Fitting a minibinder to ribosomal protein uL10

How does a small helical protein cover a greasy surface while also satisfying the charges and exposed backbone beside it? That is the problem posed by our site on large ribosomal subunit protein uL10 from Dictyoglomus. None of these binders has been made or tested; structures and outcomes alike are computed.

The target: MPKPEKIQKVEELYQKMLNANALIFTEFKGLSVADLTQLRGKIRPLNAEYRVVKNTLALRAIQRMYPDKDLEKFFVGPTAITYCYDDPFGVLKALVDYAKDHELLKFKGGIIDGEVYSADEIRELAKLPPKEVILSQVVGSISAPLSSLVWNLKWPVNKLVWTLDAIAKEKEKISINQ

The starting binder, 67 residues long: MSEEEIRRLFREFDRLMRRAEETGSEEDREAALQQYIKLMLALVDWPSSLVMRAYFKFMRFQRKMAQ

This is the structural model for those sequences.
């Protein structure tokens, strides 16, 4: 029969994984306690938690959450999980920036919204433009002819105007907060 | 809009992208694009992570369709 402490630790990991919007897997071998404390301090304001995990326990917890996904490859060698409870892309940017100065921090991959990403894809996600830039591109797509696509406007004109107004208000809000 | 409705929009987006990848047809590509725009506009008042997630999914889809 498994030890009660082991069962409890797996359940704790599982609950953290359930509450997180994203899980980022990293290798931490060679990083000092001071290095890890600094990393934790950089991501804590972003509502994120960095934890070194025991691979066998973490694998049991994550397989319970995602039984149909092949995740064993992320739990080979020393592994830490970053639990992102709010904005995973802000956390990814912070992690990638930290890794520039601490090359021993290496990405293994991640899970964002139930989808698995490779280490290379994680680095690419960290380079994505801000929300307001992305949404501006969507607005531009509505107002421009899409010569490579047959785009019939399904949207009534009043809904389109209402939606553009909402986007403009979001841009104004973001500018004020900068 | 509720979190359930947002999840429904994401599921439909995923479904339409898979269909377009399977058929390769212009009609199915257009359906996926229209769902992407609908999803992105619904996400205006939602956390940035959801917007970036949808954006990255669509980028991956566009790369596959360009092959």
């Amino acid at each position: 029969m498994p030890k009660p402490e082991k069962i409890q630790k797996v359940e704790e990991l599982y609950q953290k994984m359930l509450n997180a919007n994203a899980l980022i897997f990293t290798e931490f071998k060679g990083l000092s306690v001071a290095d890890l404390t600094q990393l934790r301090g950089k991501i804590r304001p972003l509502n994120a938690e960095y934890r070194v995990v025991k691979n066998t326990l973490a694998l049991r917890a994550i397989q319970r959450m995602y039984p149909d996904k092949d995740l064993e490859k992320f739990f080979v060698g020393p592994t830490a999980i970053t639990y992102c409870y709010d904005d995973p892309f802000g956390v990814l940017k912070a992690l990638v920036d930290y890794a520039k100065d601490h090359e021993l921090l290496k990405f293994k991959g991640g899970i964002i919204d139930g989808e698995v990403y490779s280490a290379d894809e994680i680095r690419e996600l960290a380079k994505l433009p801000p929300k307001e830039v992305i949404l501006s591109q969507v607005v531009g797509s509505i107002s421009a002819p899409l010569s490579s696509l047959v785009w019939n406007l399904k949207w009534p004109v009043n809904k389109l105007v209402w939606t553009l107004d909402a986007i403009a208000k979001e841009k104004e809000k973001i500018s004020i907060n900068q | 809009m509720s979190e359930e409705e947002i999840r429904r929009l994401f599921r439909e987006f995923d479904r339409l992208m898979r269909r377009a990848e399977e058929t390769g047809s212009e009609e199915d590509r257009e359906a996926a694009l229209q769902q992407y725009i609908k999803l992105m506009l619904a996400l205006v008042d939602w956390p940035s992570s959801l917007v970036m997630r949808a954006y990255f999914k669509f980028m991956r889809f566009q790369r596959k369709m360009a092959q």

The binder's second helix rests against target Val138, the following loop holds target Lys131, and the third helix runs past target Phe89 toward several acidic residues. Substitutions are always in the binder, and the residues they touch belong to the target. Each variant is built on the current lead and compared with it.

We begin with phenylalanine in place of Leu43, which grazes Lys131, and aspartate in place of Ser49, which rests on Pro88 and Phe89. Per the model, this probably lowers affinity sharply. No reliable pose emerges, though repulsion from nearby target aspartates is a plausible cause.

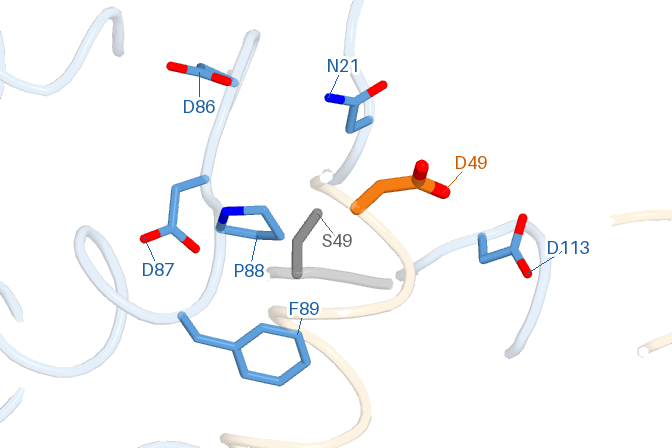
Aspartate in place of Ser49, overlaid on the earlier pose near target Asp87, Pro88 and Phe89, with the old side chain gray, the new orange and target residues blue. In every panel, a dashed line is a polar contact in that particular model; a bond that most other predictions lack is treated as absent in the text.

Next comes glutamate in place of Val44, which touches Leu135 and makes a backbone hydrogen bond to Lys131, with leucine in place of Gln62, which has no steady partner. Predicted affinity is reduced. Leu62 finds Val161 and the backbone bond survives, but Glu44 leaves Leu135, perhaps a costly nonpolar contact to lose.

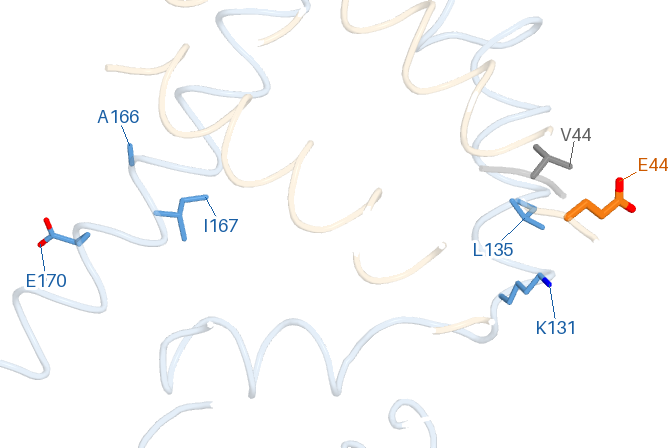
Glutamate in place of Val44, near target Lys131 and Leu135.

Now take arginine in place of that same Val44, and arginine in place of Lys38, which has no lasting contact. Binding should weaken. Arg38 gains no partner and Arg44 also leaves Leu135, suggesting that neither charge stands in for valine.

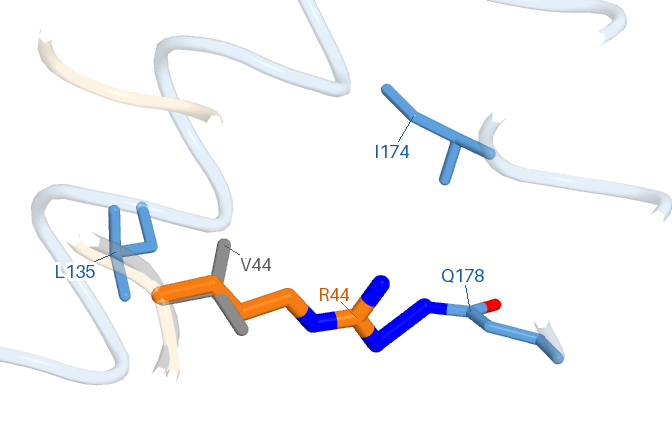
Arginine in place of Val44, with the old binder overlaid on the new pose, near target Leu135, Ile174 and Gln178.

Consider arginine in place of Glu30, which is unengaged, and glutamine in place of Met52, which lies against Phe89, Leu128, Pro130 and Ile134. My read of the prediction is a probable gain in affinity. Gln52 keeps Phe89 and hydrogen-bonds to the backbone of Pro129, while Arg30 stays free. Satisfying that backbone may be the benefit, though the two substitutions are not separated. Both enter the current lead.

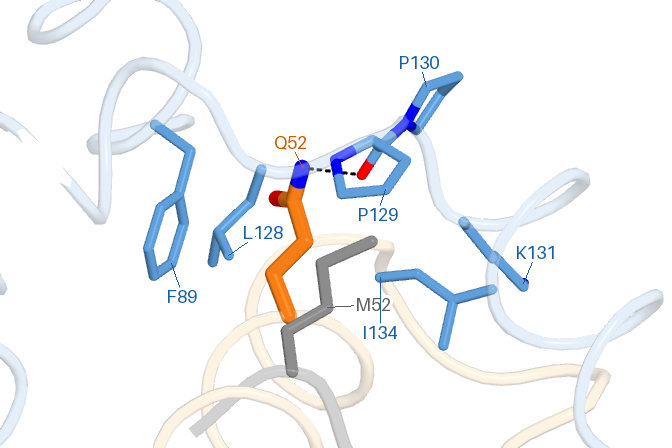
Glutamine in place of Met52, near target Phe89 and Pro129.

Then we have isoleucine in place of Met40, which touches Leu135 and Val138, and alanine in place of Ser48, beside Lys131. The prediction is an affinity gain, and both carry forward. Ala48 stays on Lys131, and branched Ile40 adds Ile134, possibly a snugger fit. As the binder shifts, Ser49 bonds to target Asp113 and Arg53 pairs with target Glu115.

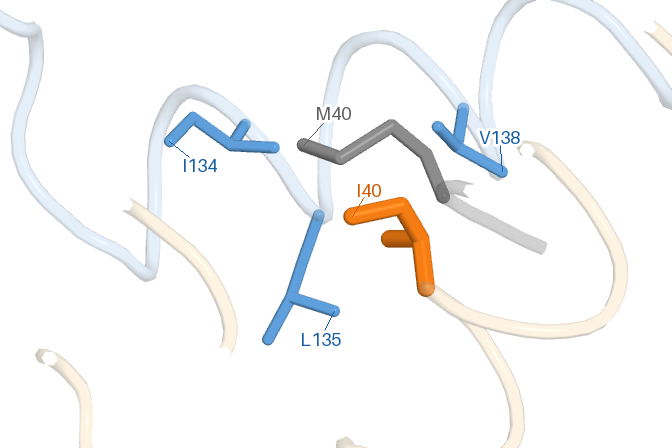
Isoleucine in place of Met40, near target Ile134, Leu135 and Val138.

Try tyrosine in place of Trp46, whose backbone bonds to Lys131, and aspartate in place of Arg53, which forms salt bridges with Asp113 and Glu115. The model says this probably lowers affinity greatly. The loop's bond persists, but both bridges vanish, and an acid facing acids is presumably repelled.

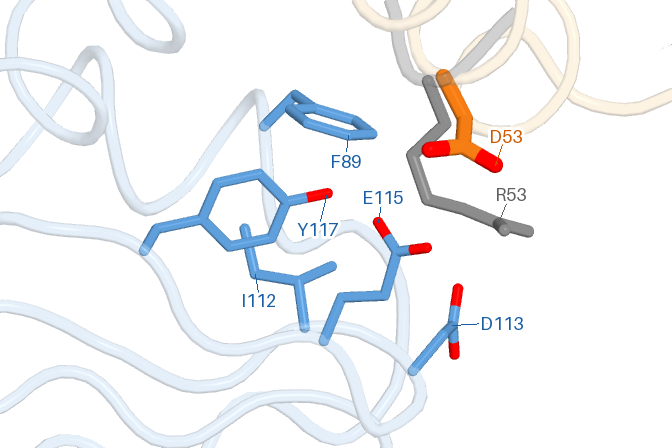
Aspartate in place of Arg53, near target Asp113 and Glu115.

Another variant puts valine in place of Leu33, which lacks a steady contact, and valine in place of Gln52, the partner of Phe89 and Pro129. Computed affinity is greatly reduced. Valine's side chain cannot hydrogen-bond, but without a dependable pose that explanation is a guess.

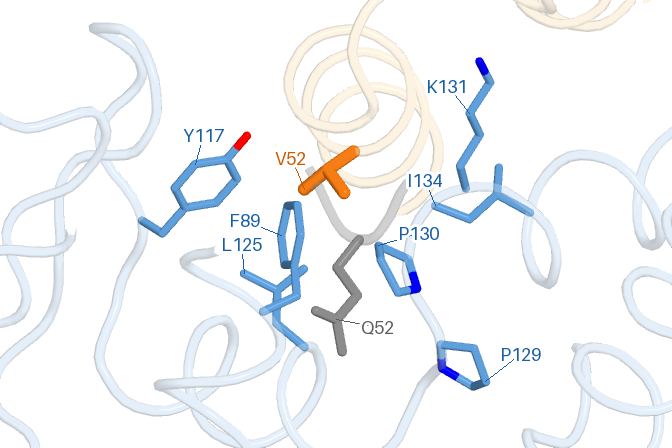
Valine in place of Gln52, near target Phe89, Pro129 and Ile134.

Suppose we have glutamate in place of Gln52, at Pro129, and methionine in place of Arg53, at Asp113 and Glu115. The hold on the target should weaken. Glu52 pairs with Lys93 and Met53 touches Phe89, apparently too little to repay the lost backbone bond and salt bridges.

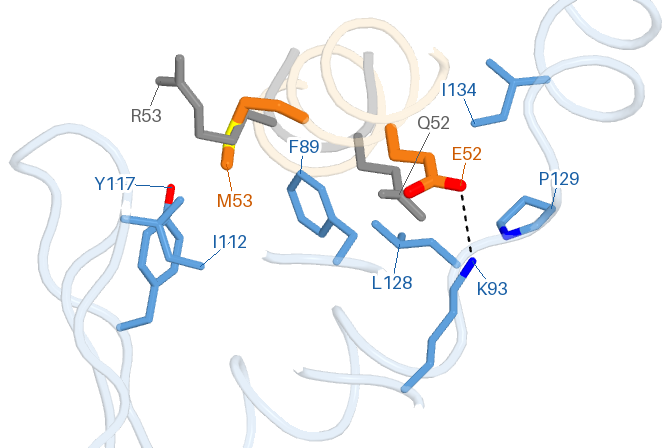
Glutamate in place of Gln52 and methionine in place of Arg53, near target Phe89, Lys93 and Pro129.

What about glutamate in place of the unengaged Arg30, with tyrosine in place of Gln52, at Phe89 and Pro129? I read the prediction as a probable loss in affinity. Glu30 stays free, while Tyr52 packs broadly and bonds to the backbone of Lys131 instead. The location of the hydrogen bond may matter more than added bulk.

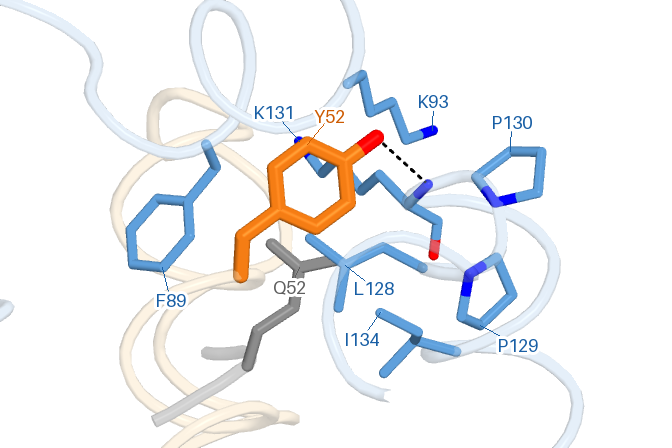
Tyrosine in place of Gln52, near target Phe89, Pro130 and Lys131.

Now comes methionine in place of Ile40, which touches Ile134, Leu135 and Val138, with arginine in place of Gln52, at Pro129. This gives a predicted affinity loss. Met40 lets go of Ile134, and Arg52 keeps Phe89 without the backbone bond; either could be responsible.

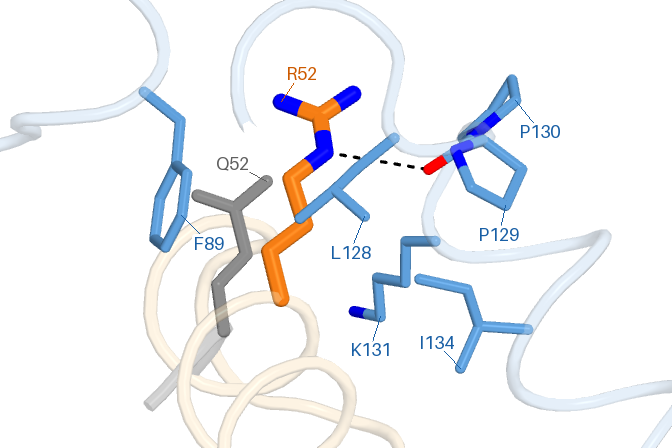
Arginine in place of Gln52, near target Phe89 and Pro129.

We turn to phenylalanine in place of Arg29, which has no regular partner, and isoleucine in place of Phe56, which spans Tyr117, Glu121, Glu124, Leu125 and Leu128. Per the model, affinity probably falls. Phe29 reaches Val150 and Leu153, and Ile56 trades the glutamates for Phe89. The binder shifts and loses its salt bridges to Glu115, which may outweigh the new packing.

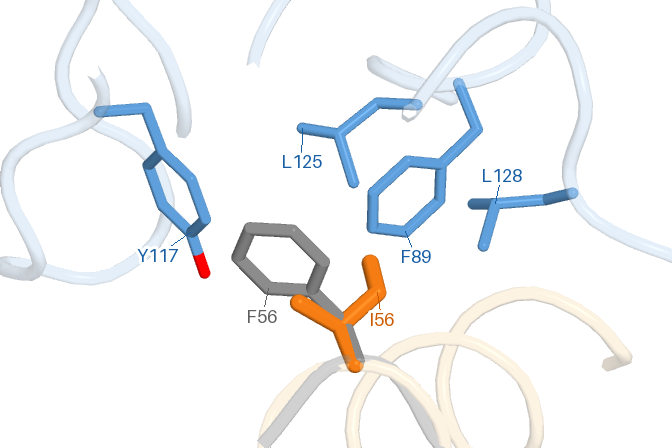
Isoleucine in place of Phe56, with the old binder overlaid on the new pose, near target Phe89, Tyr117, Leu125 and Leu128.

Next is isoleucine in place of Leu50, which brushes Asp113, and methionine in place of Lys57, which pairs with Glu115. Expected affinity is reduced. Neither newcomer holds the target, and neighboring polar links to Asp113 and Glu115 break, suggesting that the lysine helps secure this acidic edge.

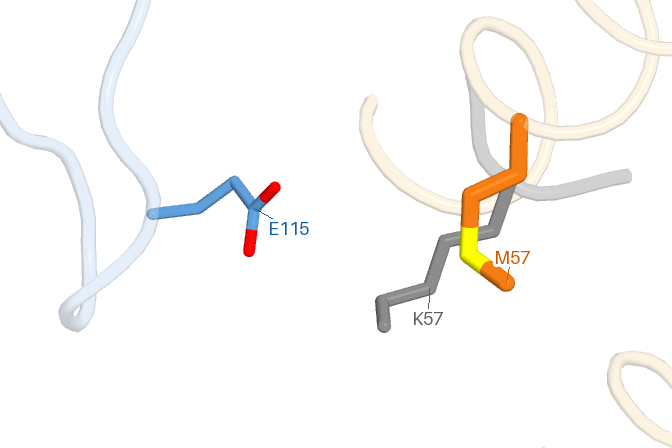
Methionine in place of Lys57, near target Glu115.

Take histidine in place of Tyr55, which covers Leu128, Pro129 and Ile134, and valine in place of Phe56, on the patch around Tyr117 and Leu125. Binding should stay about the same, so the current lead stands. Val56 meets Phe89, Tyr117, Leu125 and Leu128, while His55 loses Leu128. Gains and losses may cancel.

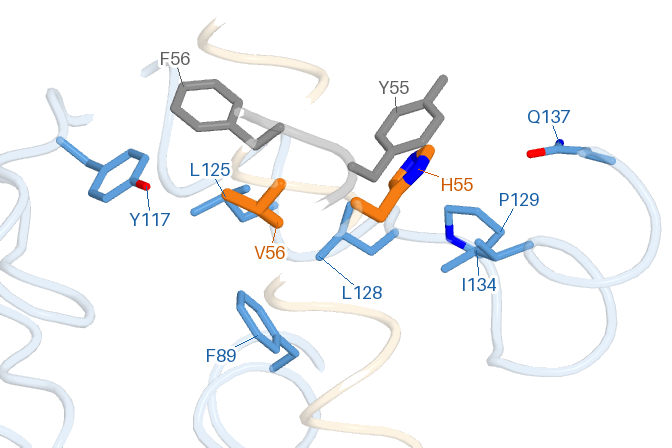
Histidine in place of Tyr55 and valine in place of Phe56, near target Tyr117, Leu128 and Pro129.

From those same starting contacts, take phenylalanine in place of Tyr55, again with valine in place of Phe56. My read of the model is a probable gain in affinity, and both are kept. Val56 packs as in the previous variant, but Phe55 retains Leu128. Only position 55 separates the two, so phenylalanine is favored over histidine, likely because a nonpolar ring suits this nonpolar patch.

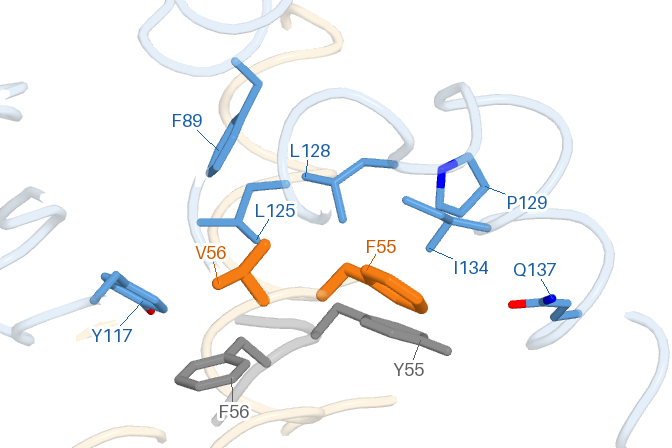
Phenylalanine in place of Tyr55 and valine in place of Phe56, near target Tyr117, Leu128 and Pro129.

Consider tryptophan in place of Ile37, which touches Val138, and methionine in place of Arg53, now against Phe89 and paired with Asp113. The prediction is an affinity gain, and both join the current lead. Trp37 spreads across Val138, Ser141, Ile142 and Trp155. Met53 lies on Phe89, Ile112 and Asp113, while binder Lys57 takes over the salt bridge. Broader packing with that charge still paired may explain the result.

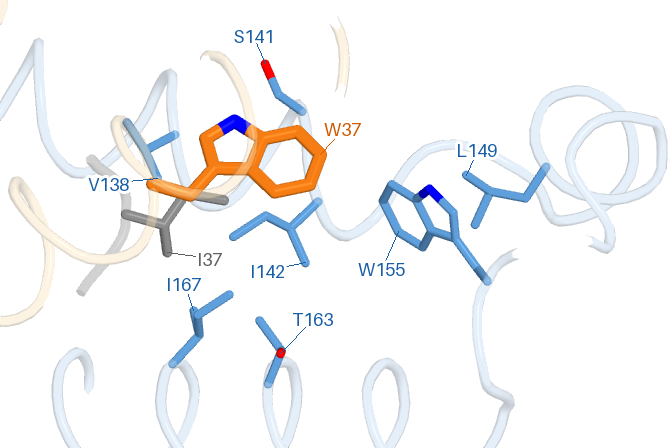
Tryptophan in place of Ile37, near target Val138, Ser141, Ile142 and Trp155.

Now take lysine in place of Ala48, against Lys131, and isoleucine in place of Val51, against Lys131 and Ile134. Per the model, this probably lowers affinity sharply. There is no trustworthy pose, so crowding and repulsion between lysines remain conjecture.

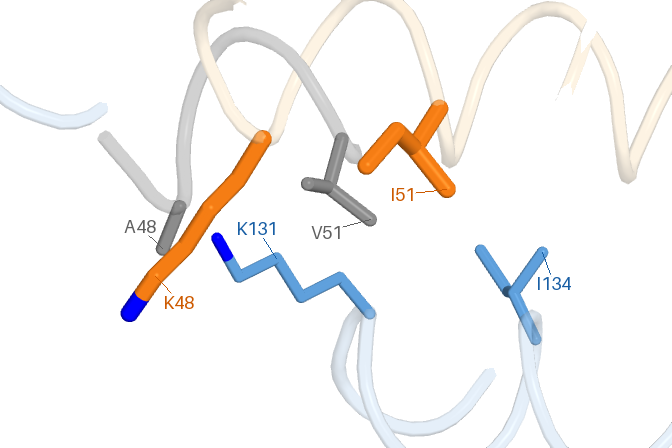
Lysine in place of Ala48 and isoleucine in place of Val51, near target Lys131 and Ile134.

The best design overall is therefore the one that introduces Trp37 and Met53, carrying Arg30, Ile40, Ala48, Gln52, Phe55 and Val56 with it. It is predicted to bind far better than the start, with a confidently modelled interface.

Its sequence: MSEEEIRRLFREFDRLMRRAEETGSEEDRRAALQQYWKLILALVDWPASLVQMAFVKFMRFQRKMAQ

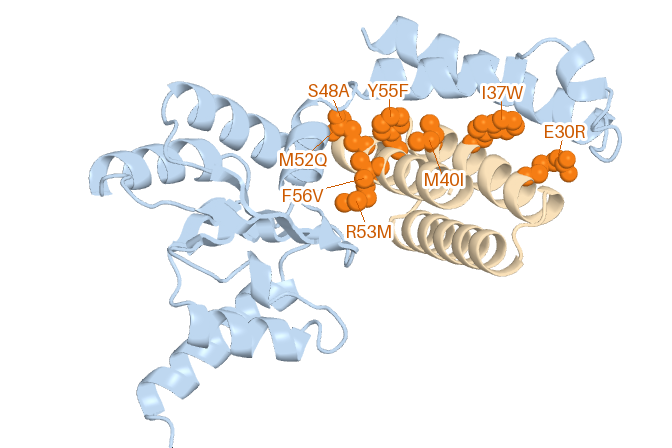
The final complex, with the target pale blue, the binder pale orange and side chains that differ from the start as orange spheres.

So what does this target want? Bearing in mind that substitutions come in pairs here, the predictions favor nonpolar cover for the target helix around Val138: a broad ring at binder position 37 and branched side chains at 40 and 44. They favor a loop whose backbone holds target Lys131, and glutamine at 52 bonding to the backbone of target Pro129. Nearby, they favor phenylalanine at 55 with valine at 56, and accept methionine at 53 in the company of binder Gln52 and Trp37. Positive side chains at 57, 60 and 63 meet the target's acidic edge.

The predictions argue against charge at 44, acids at 49 or 53, added bulk and positive charge around 48 and 51, and giving up the binder's Gln52 or Lys57.